Reading antibody variants against Cox17

The target is the cytochrome c oxidase copper chaperone Cox17, from leotiomyceta.

Target sequence: MSWLFGSSSDKAAPAPAEPQTKPAQTDKPKPCCVCKDEKTARDDCMLFSKSDDPAKECQSMIDQYKTCMAGFGFKV

Starting antibody Fv, with heavy (H:) and light (L:) chains each numbered sequentially: VH: QVQLVQSGAEVKKPGSSVKVSCKASGGSIGNHPTHWVRQAPGQGLEWMGIIMLSYGIIYYNQRFKGRVTITADESTSTAYMELSSLRSEDTAVYYCARVANRRDGIFGVDVWGQGTLVTVSS VL: DIVMTQTPLSLSVTPGQPASISCRSSQSLLASSGKARLHWYLQKPGQSPQLLIYEISNRFSGVPDRFSGSGSGTDFTLKISRVEAEDVGVYYCMQLLQLPTTFGQGTKLEIK

Co-folded model of the target and the binder:
Amino acid sequence: MSWLFGSSSDKAAPAPAEPQTKPAQTDKPKPCCVCKDEKTARDDCMLFSKSDDPAKECQSMIDQYKTCMAGFGFKV
Amino acid sequence: QVQLVQSGAEVKKPGSSVKVSCKASGGSIGNHPTHWVRQAPGQGLEWMGIIMLSYGIIYYNQRFKGRVTITADESTSTAYMELSSLRSEDTAVYYCARVANRRDGIFGVDVWGQGTLVTVSS
Amino acid sequence: DIVMTQTPLSLSVTPGQPASISCRSSQSLLASSGKARLHWYLQKPGQSPQLLIYEISNRFSGVPDRFSGSGSGTDFTLKISRVEAEDVGVYYCMQLLQLPTTFGQGTKLEIK
Repeated sequence: MSWLFGSSSDKAAPAPAEPQTKPAQTDKPKPCCVCKDEKTARDDCMLFSKSDDPAKECQSMIDQYKTCMAGFGFKV
Repeated sequence: QVQLVQSGAEVKKPGSSVKVSCKASGGSIGNHPTHWVRQAPGQGLEWMGIIMLSYGIIYYNQRFKGRVTITADESTSTAYMELSSLRSEDTAVYYCARVANRRDGIFGVDVWGQGTLVTVSS
Repeated sequence: DIVMTQTPLSLSVTPGQPASISCRSSQSLLASSGKARLHWYLQKPGQSPQLLIYEISNRFSGVPDRFSGSGSGTDFTLKISRVEAEDVGVYYCMQLLQLPTTFGQGTKLEIK
């Protein structure tokens, strides 16, 4: 899980490199509010699958949602 | 053949909570959606929510405004529905239901529990 | 939410005569897969609902062939070609296209 550092834009001095506070922690989107299309696609496939193994049938949608959430730093 | 066996009838006071269990025999619950549906006396069917535990898929009818919590325990093949802040209007028979056999291509819910009467009276 | 409207709400039928129950949805029930997610249930007196017809017209296992379903889009019909005493109860249509899943109000079938 990782996210971007964003604090460098406000520093104007030829300052030494400094450890930045993790950028945008307070601005990080909530899990409920990102990757909605991908979640809907996964859930629809899983809920309405005819297969005895819905995960096998829906694997591409599971992976697509997982990849999208990982881009926001969420593990799913 | 899958059967759903629900916990027994309950009488509750307004403001309390009730937790109804639904045990599946003869199959895993993790790969099958389990629905919760209620029916007030003399009324129609009202969908409350759904769980598919293996992927953390849980959806609630927003009409209950966070009063419903649906959980499941794969080790006991049991789903649970908890309804909090009970009112007299919550007097109903509560059903769990699921798809028993996906291989035949059945998309409709085809197995229902026997129902659990919850009576809320002051 | 998808509203499901059943008509009639009550039906009294002489044994051996046909019965017809209508269900209308507030929007199309056709999934992108080309399948319609409309199902019919019977709740006999004192019992849990039981599945009769899935995906508009497919009879569930053990359902007599006097039951048939038809329809498309937003208009659906359940027919019983010859009503028998065991057919009494309340019939519900249900959509499973999107959550929240919704039911029609029910149609009570009685023998007169």

Every structure and outcome here is a computed prediction, with no binding measurement behind it.

What does H:Arg102Gly + H:Arg103Ser do to the starting design? Prediction: it is expected to hurt. In CDR-H3, H:Arg102 hydrogen bonds to the backbone of target Ser49 and lies against Lys50, Ser51 and Pro54, while H:Arg103 forms a salt bridge with target Asp52. Glycine and serine probably lack the reach and charge to replace them, though the variant cannot be placed reliably on the target.

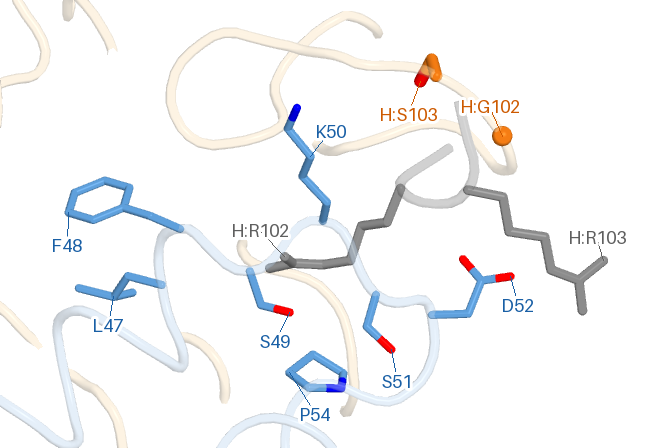
H:Arg102Gly + H:Arg103Ser overlaid on the earlier pose near target Ser49 to Asp52, with old side chains gray, new ones orange and target residues blue. Each close-up shows one of several predicted models, with close polar atoms joined by dashes; the discussion ignores those that don't recur across predictions.

How does H:Tyr55Leu + H:Arg102Tyr compare? Prediction: it scores below the start, which stays in place. H:Tyr55, in CDR-H2, rests against target Met46, Ala55 and Ile62, and its backbone hydrogen bonds to Arg42. Leucine may cover that patch less well, and tyrosine removes the charge at H:102, but without a dependable pose neither explanation can be checked.

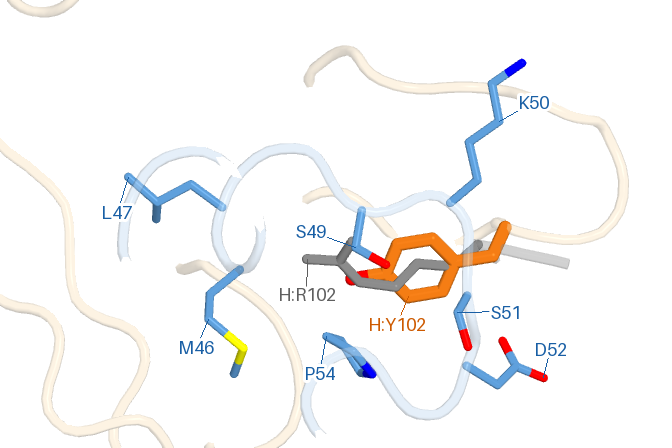
H:Arg102Tyr overlaid on the earlier pose, near target Ser49, Lys50, Ser51 and Pro54.

What about H:Ile57Arg alone? Prediction: the variant is less likely to bind, by the model. This CDR-H2 isoleucine sits against Asp43, Met46 and Leu47 on a target helix. Arginine could in principle pair with the aspartate, but no convincing pose emerges. Its charge plausibly suits the two hydrophobic neighbours poorly.

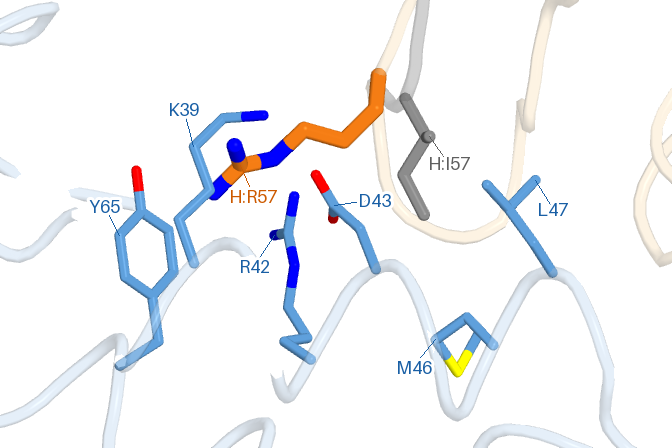
H:Ile57Arg overlaid on the earlier pose, beside target Asp43, Met46 and Leu47.

What happens with L:Lys35Asp? Prediction: it is expected to help greatly, and becomes the best design so far. The original CDR-L1 lysine lies against target Lys50, bringing two positive charges together. Aspartate keeps the contact and forms a salt bridge. As this is the only mutation, turning repulsion into attraction is the likely source of the gain.

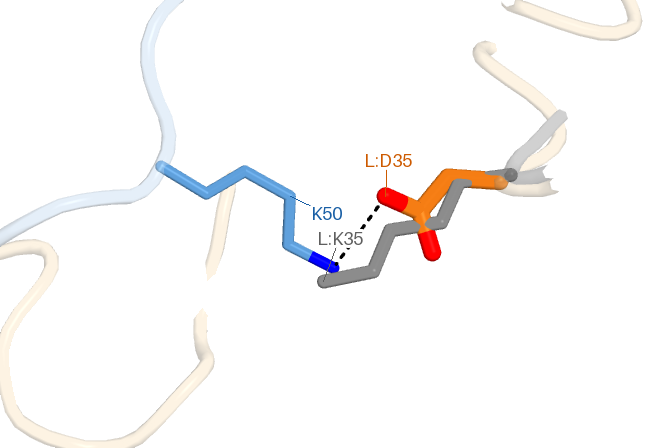
L:Lys35Asp beside target Lys50, with the old binder overlaid on the new pose.

With that aspartate carried forward, what does L:Gln98His do? Prediction: it is tolerated, scoring about the same, and is not kept. The CDR-L3 glutamine only grazes target Phe48, and histidine makes no lasting contact, so there seems to be little to lose or gain.

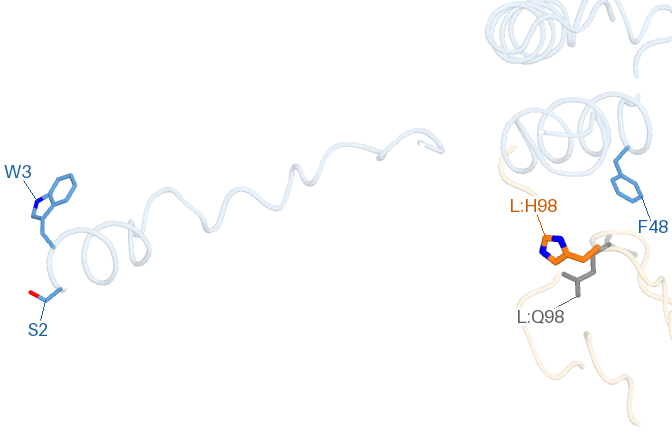
L:Gln98His with target Ser2, Trp3 and Phe48.

And L:Gln98Trp, at the same position? Prediction: this one scores below the best design so far. A large aromatic ring might be expected to stack on target Phe48, yet tryptophan finds no steady partner on Cox17. Histidine has none either and is tolerated, so the contacts do not explain the drop.

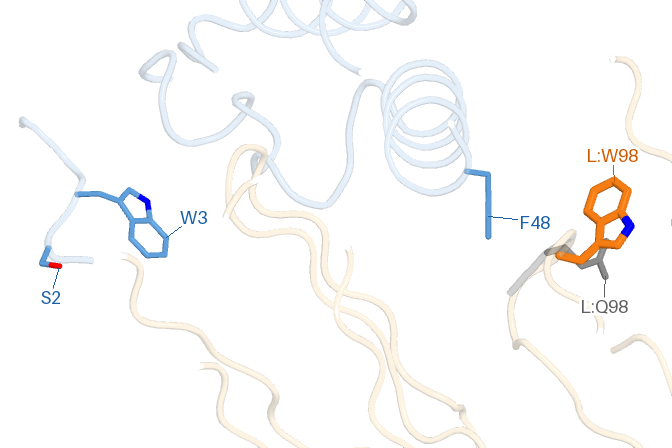
L:Gln98Trp with target Ser2, Trp3 and Phe48.

How does L:Arg37Asp fare? Prediction: it is damaging. This CDR-L1 arginine hydrogen bonds to the backbone of target Phe48. Aspartate trades that bond for a salt bridge with target Lys50, while L:Asp35 loses its packing against that lysine and H:Tyr55 loses target Ala55. Another charge pair apparently does not repay those losses.

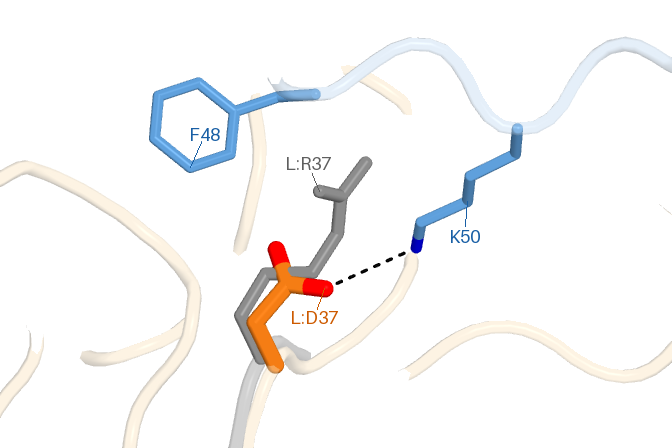
L:Arg37Asp beside target Phe48 and Lys50.

What comes of H:Tyr59His + H:Gly105Tyr + L:Gln27Leu? Prediction: the combination is expected to hurt. In CDR-H2, histidine keeps the hydrogen bond to target Asp43 but gives up tyrosine's contact with Leu47. H:Tyr105 leans on target Lys50, which glycine only brushed, and L:27 stays out of contact. Elsewhere, H:Arg103 gains a backbone hydrogen bond to target Asp52, but H:Tyr55 loses its bond to target Arg42 and its contact with Ile62, and H:Arg102 leaves target Lys50. Looser packing on the helices may be responsible, though no one mutation can be blamed.

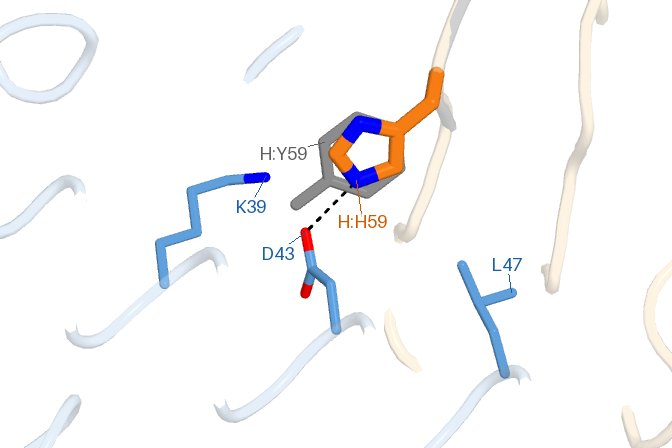
H:Tyr59His near target Lys39, Asp43 and Leu47, with the old binder overlaid on the new pose.

Where does H:Met52Trp + H:Ile57Gln + H:Arg103Lys land? Prediction: far below the best design so far. Tryptophan in CDR-H2 still touches target Met46 and Leu47, and lysine keeps the salt bridge to target Asp52, but glutamine reduces isoleucine's packing to a glancing contact with Met46. The pose shifts. New contacts appear, including a salt bridge from L:Arg37 to target Asp44, while H:Pro33 and H:Ile50 leave target Leu47 and H:Tyr55 loses its backbone bond. Added bulk and polarity may together unseat the hydrophobic patch.

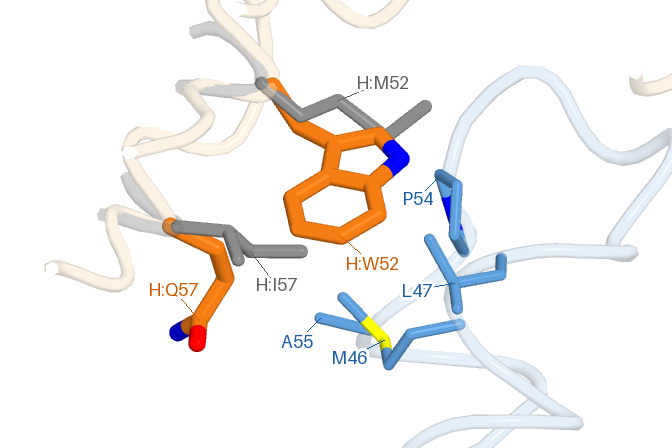
H:Met52Trp + H:Ile57Gln near target Met46 and Leu47, with the old binder overlaid on the new pose.

What is the effect of H:Met52Tyr + L:Asp35Asn + L:Gln98Asn? Prediction: binding becomes less likely, by the model. Tyrosine retains methionine's contacts with target Met46 and Leu47, and L:Asn98 loses only a faint touch on target Phe48. Neutral L:Asn35 gives up the salt bridge and scarcely reaches target Lys50. That lost charge is a natural suspect, although this variant does not isolate it.

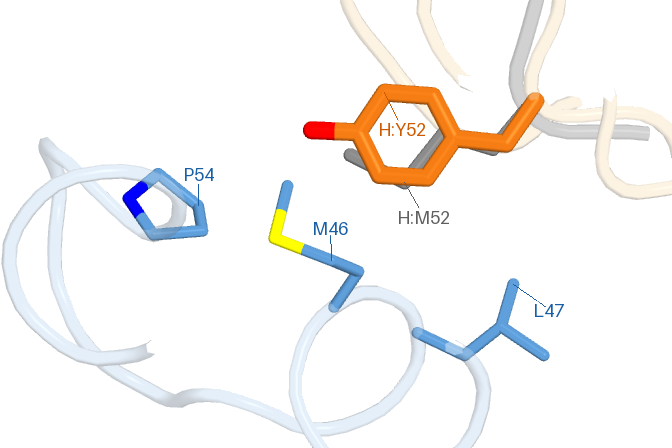
H:Met52Tyr beside target Met46, Leu47 and Pro54.

What does H:Met52Arg do by itself? Prediction: it is severely damaging. Arginine still lies against target Met46 and even hydrogen bonds to its backbone, but the contact with Leu47 disappears. This suggests that a new hydrogen bond is poor compensation for putting a charge into a hydrophobic patch and losing part of the packing.

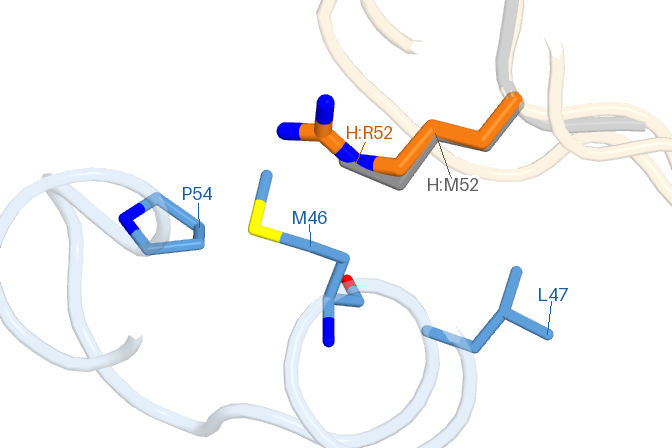
H:Met52Arg beside target Met46, Leu47 and Pro54.

How about H:Tyr55Glu + H:Phe107Leu + L:Gln98Tyr? Prediction: the set is tolerated, scoring about level, and is not carried forward. Glutamate loses target Ala55 but keeps the backbone bond and the packing against Arg42, Met46 and Ile62, adding a salt bridge to Arg42. Leucine in CDR-H3 covers target Phe48 and Lys50 as phenylalanine did, and L:Tyr98 has no steady partner. Elsewhere, H:Tyr59 gains a hydrogen bond to target Lys39, L:Arg37 replaces L:Leu99 against target Phe48, and L:Asp35 loses its packing on target Lys50. Gains and losses may simply cancel.

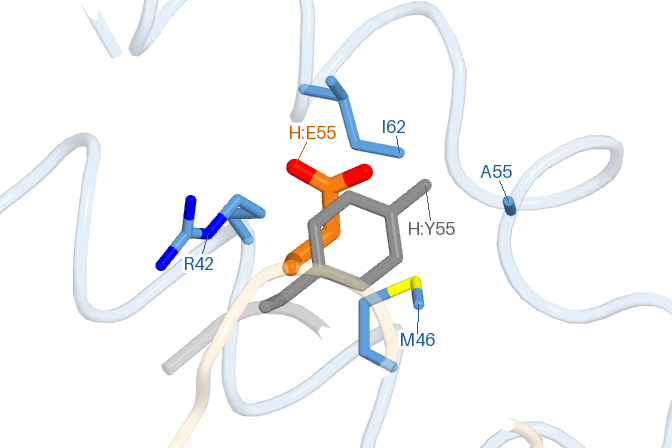
H:Tyr55Glu among target Arg42, Met46, Ala55 and Ile62.

What follows from H:Val99Arg + L:Ile56Ala? Prediction: the pair is advantageous, and both mutations join the best design so far. The CDR-H3 valine has no steady contact, whereas the longer arginine hydrogen bonds to the backbone of target Ser49. L:56, in CDR-L2, is out of contact before and after. H:Arg102 and L:Asp35 both lose their packing against target Lys50. The new bond is the most visible explanation, but an indirect contribution from the alanine remains possible.

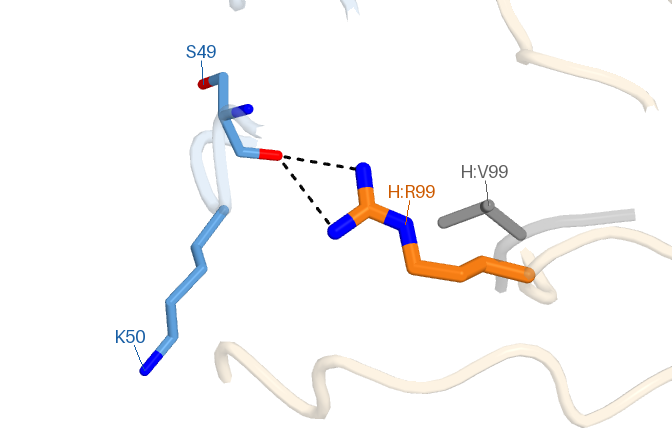
H:Val99Arg beside target Ser49 and Lys50.

How does this design respond to H:Tyr55Lys + H:Arg102Tyr + L:Glu55Asp? Prediction: it becomes much less likely to bind, by the model. No reliable pose is found, so only the old contacts offer clues. Lysine would bring positive charge next to target Arg42, and shortening L:Glu55 in CDR-L2 could strain its salt bridge with target Lys50. H:Arg102 by now only grazes target Asp52, leaving it little direct contact to lose.

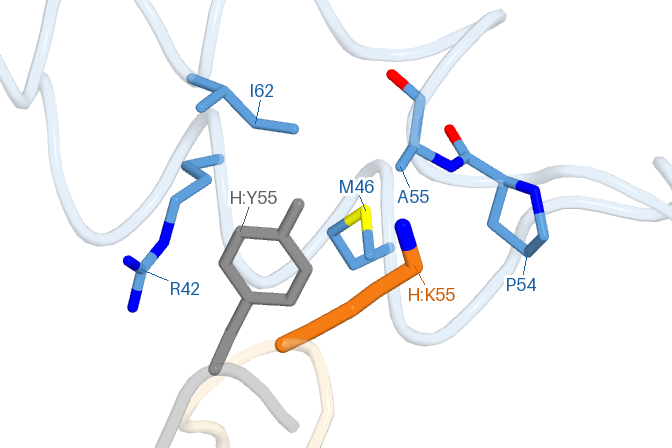
H:Tyr55Lys overlaid on the earlier pose, near target Arg42, Met46, Ala55 and Ile62.

What about H:Arg99Asn + H:Val109Ile + L:Ser33Asp? Prediction: it is expected to hurt badly. Asparagine loses arginine's bond to the backbone of target Ser49. H:109 remains out of contact, and L:Asp33 just brushes target Lys50, where serine had no steady contact. L:Arg37 also ends up near that lysine, pairing like charges. The result fits a useful role for H:Arg99, again without isolating it.

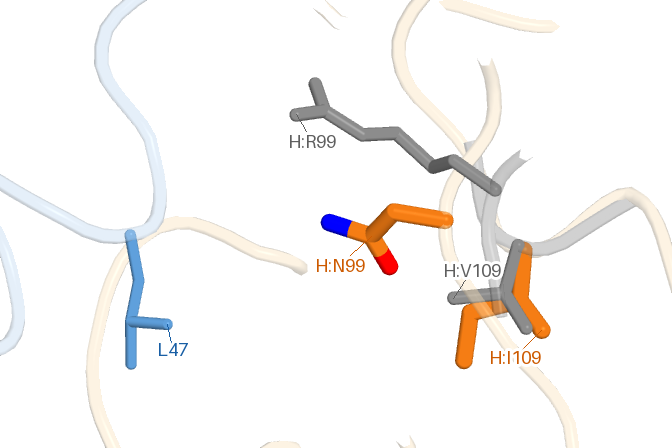
H:Arg99Asn + H:Val109Ile with target Leu47, the old binder overlaid on the new pose.

How does H:Ile57Leu + H:Gly105Val + L:Leu96Thr compare? Prediction: it scores far below the best design so far. The variant has no trustworthy pose. Leucine changes the shape offered to target Asp43, Met46 and Leu47, and threonine shortens a CDR-L3 side chain that rested on target Phe48. Valine may also constrain CDR-H3 where glycine skimmed target Lys50. Any of these could contribute.

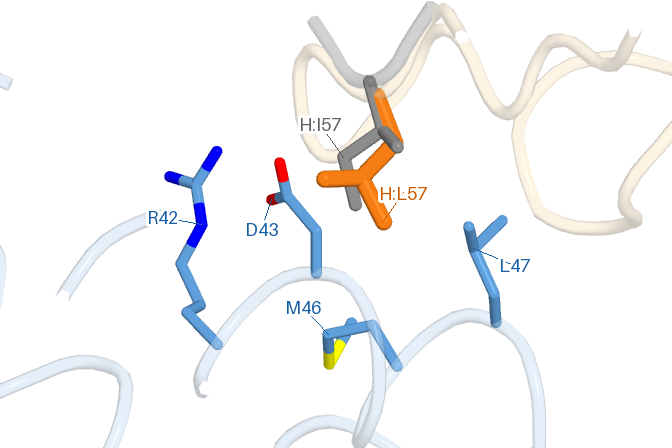
H:Ile57Leu overlaid on the earlier pose, near target Arg42, Asp43, Met46 and Leu47.

What happens with H:Met52Ile + H:Leu53Ala + L:Thr101Ile? Prediction: it is expected to help, and all three mutations are kept. Isoleucine preserves the packing against target Met46 and Leu47 with a less flexible side chain. H:53 stays out of contact, while L:Ile101 now lightly touches target Phe48. Elsewhere, H:His32 gains a hydrogen bond to the backbone of target Asp52 and packing against Pro54, and H:Ile57 reaches target Arg42. The heavy chain seems to settle more snugly, though the credit belongs to the set.

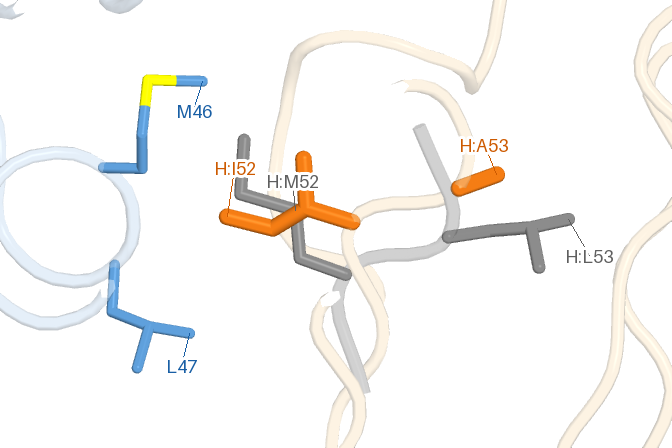
H:Met52Ile + H:Leu53Ala near target Met46 and Leu47.

The best design overall carries H:Met52Ile + H:Leu53Ala + H:Val99Arg + L:Lys35Asp + L:Ile56Ala + L:Thr101Ile. It scores far above the start, and its interface is predicted with confidence.

Final sequence: VH: QVQLVQSGAEVKKPGSSVKVSCKASGGSIGNHPTHWVRQAPGQGLEWMGIIIASYGIIYYNQRFKGRVTITADESTSTAYMELSSLRSEDTAVYYCARRANRRDGIFGVDVWGQGTLVTVSS VL: DIVMTQTPLSLSVTPGQPASISCRSSQSLLASSGDARLHWYLQKPGQSPQLLIYEASNRFSGVPDRFSGSGSGTDFTLKISRVEAEDVGVYYCMQLLQLPITFGQGTKLEIK

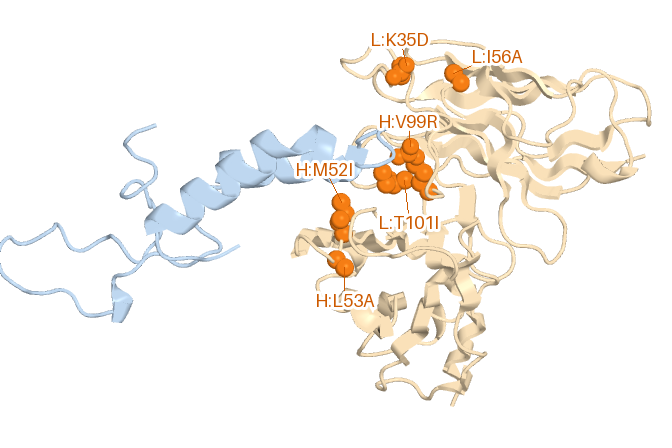
The whole final complex, with the target pale blue, the binder pale orange and side chains that differ from the start as orange spheres.

The predictions favor a binder that covers target Met46, Leu47 and Phe48 with well-fitted hydrophobic side chains. H:Pro33, H:Ile50, H:Ile52 and H:Ile57 gather around the first two, while H:Phe107 and L:Leu99 meet the third. Tyrosines flank this patch, with H:Tyr59 bonding to target Asp43 and H:Tyr55 reaching target Ala55 and Ile62. Glutamate at H:55 and leucine at H:107 are tolerated in the one combination that includes them.

Along the target loop from Ser49 to Asp52, the predictions favor complementary charges and hydrogen bond donors. Target Lys50 takes acidic partners at L:35 and L:55, with aspartate at L:35 the best-supported single gain. Target Asp52 pairs with H:Arg103, and H:His32, H:Arg99 and L:Arg37 bond to the target backbone in and beside the loop.

They disfavor lysine at L:35, arginine in the hydrophobic patch at H:52 or H:57, tryptophan at L:98, and shrinking H:Arg102 and H:Arg103 together. Charge matching also has limits: at L:37, the predictions prefer an arginine that holds the target backbone to another acid facing Lys50.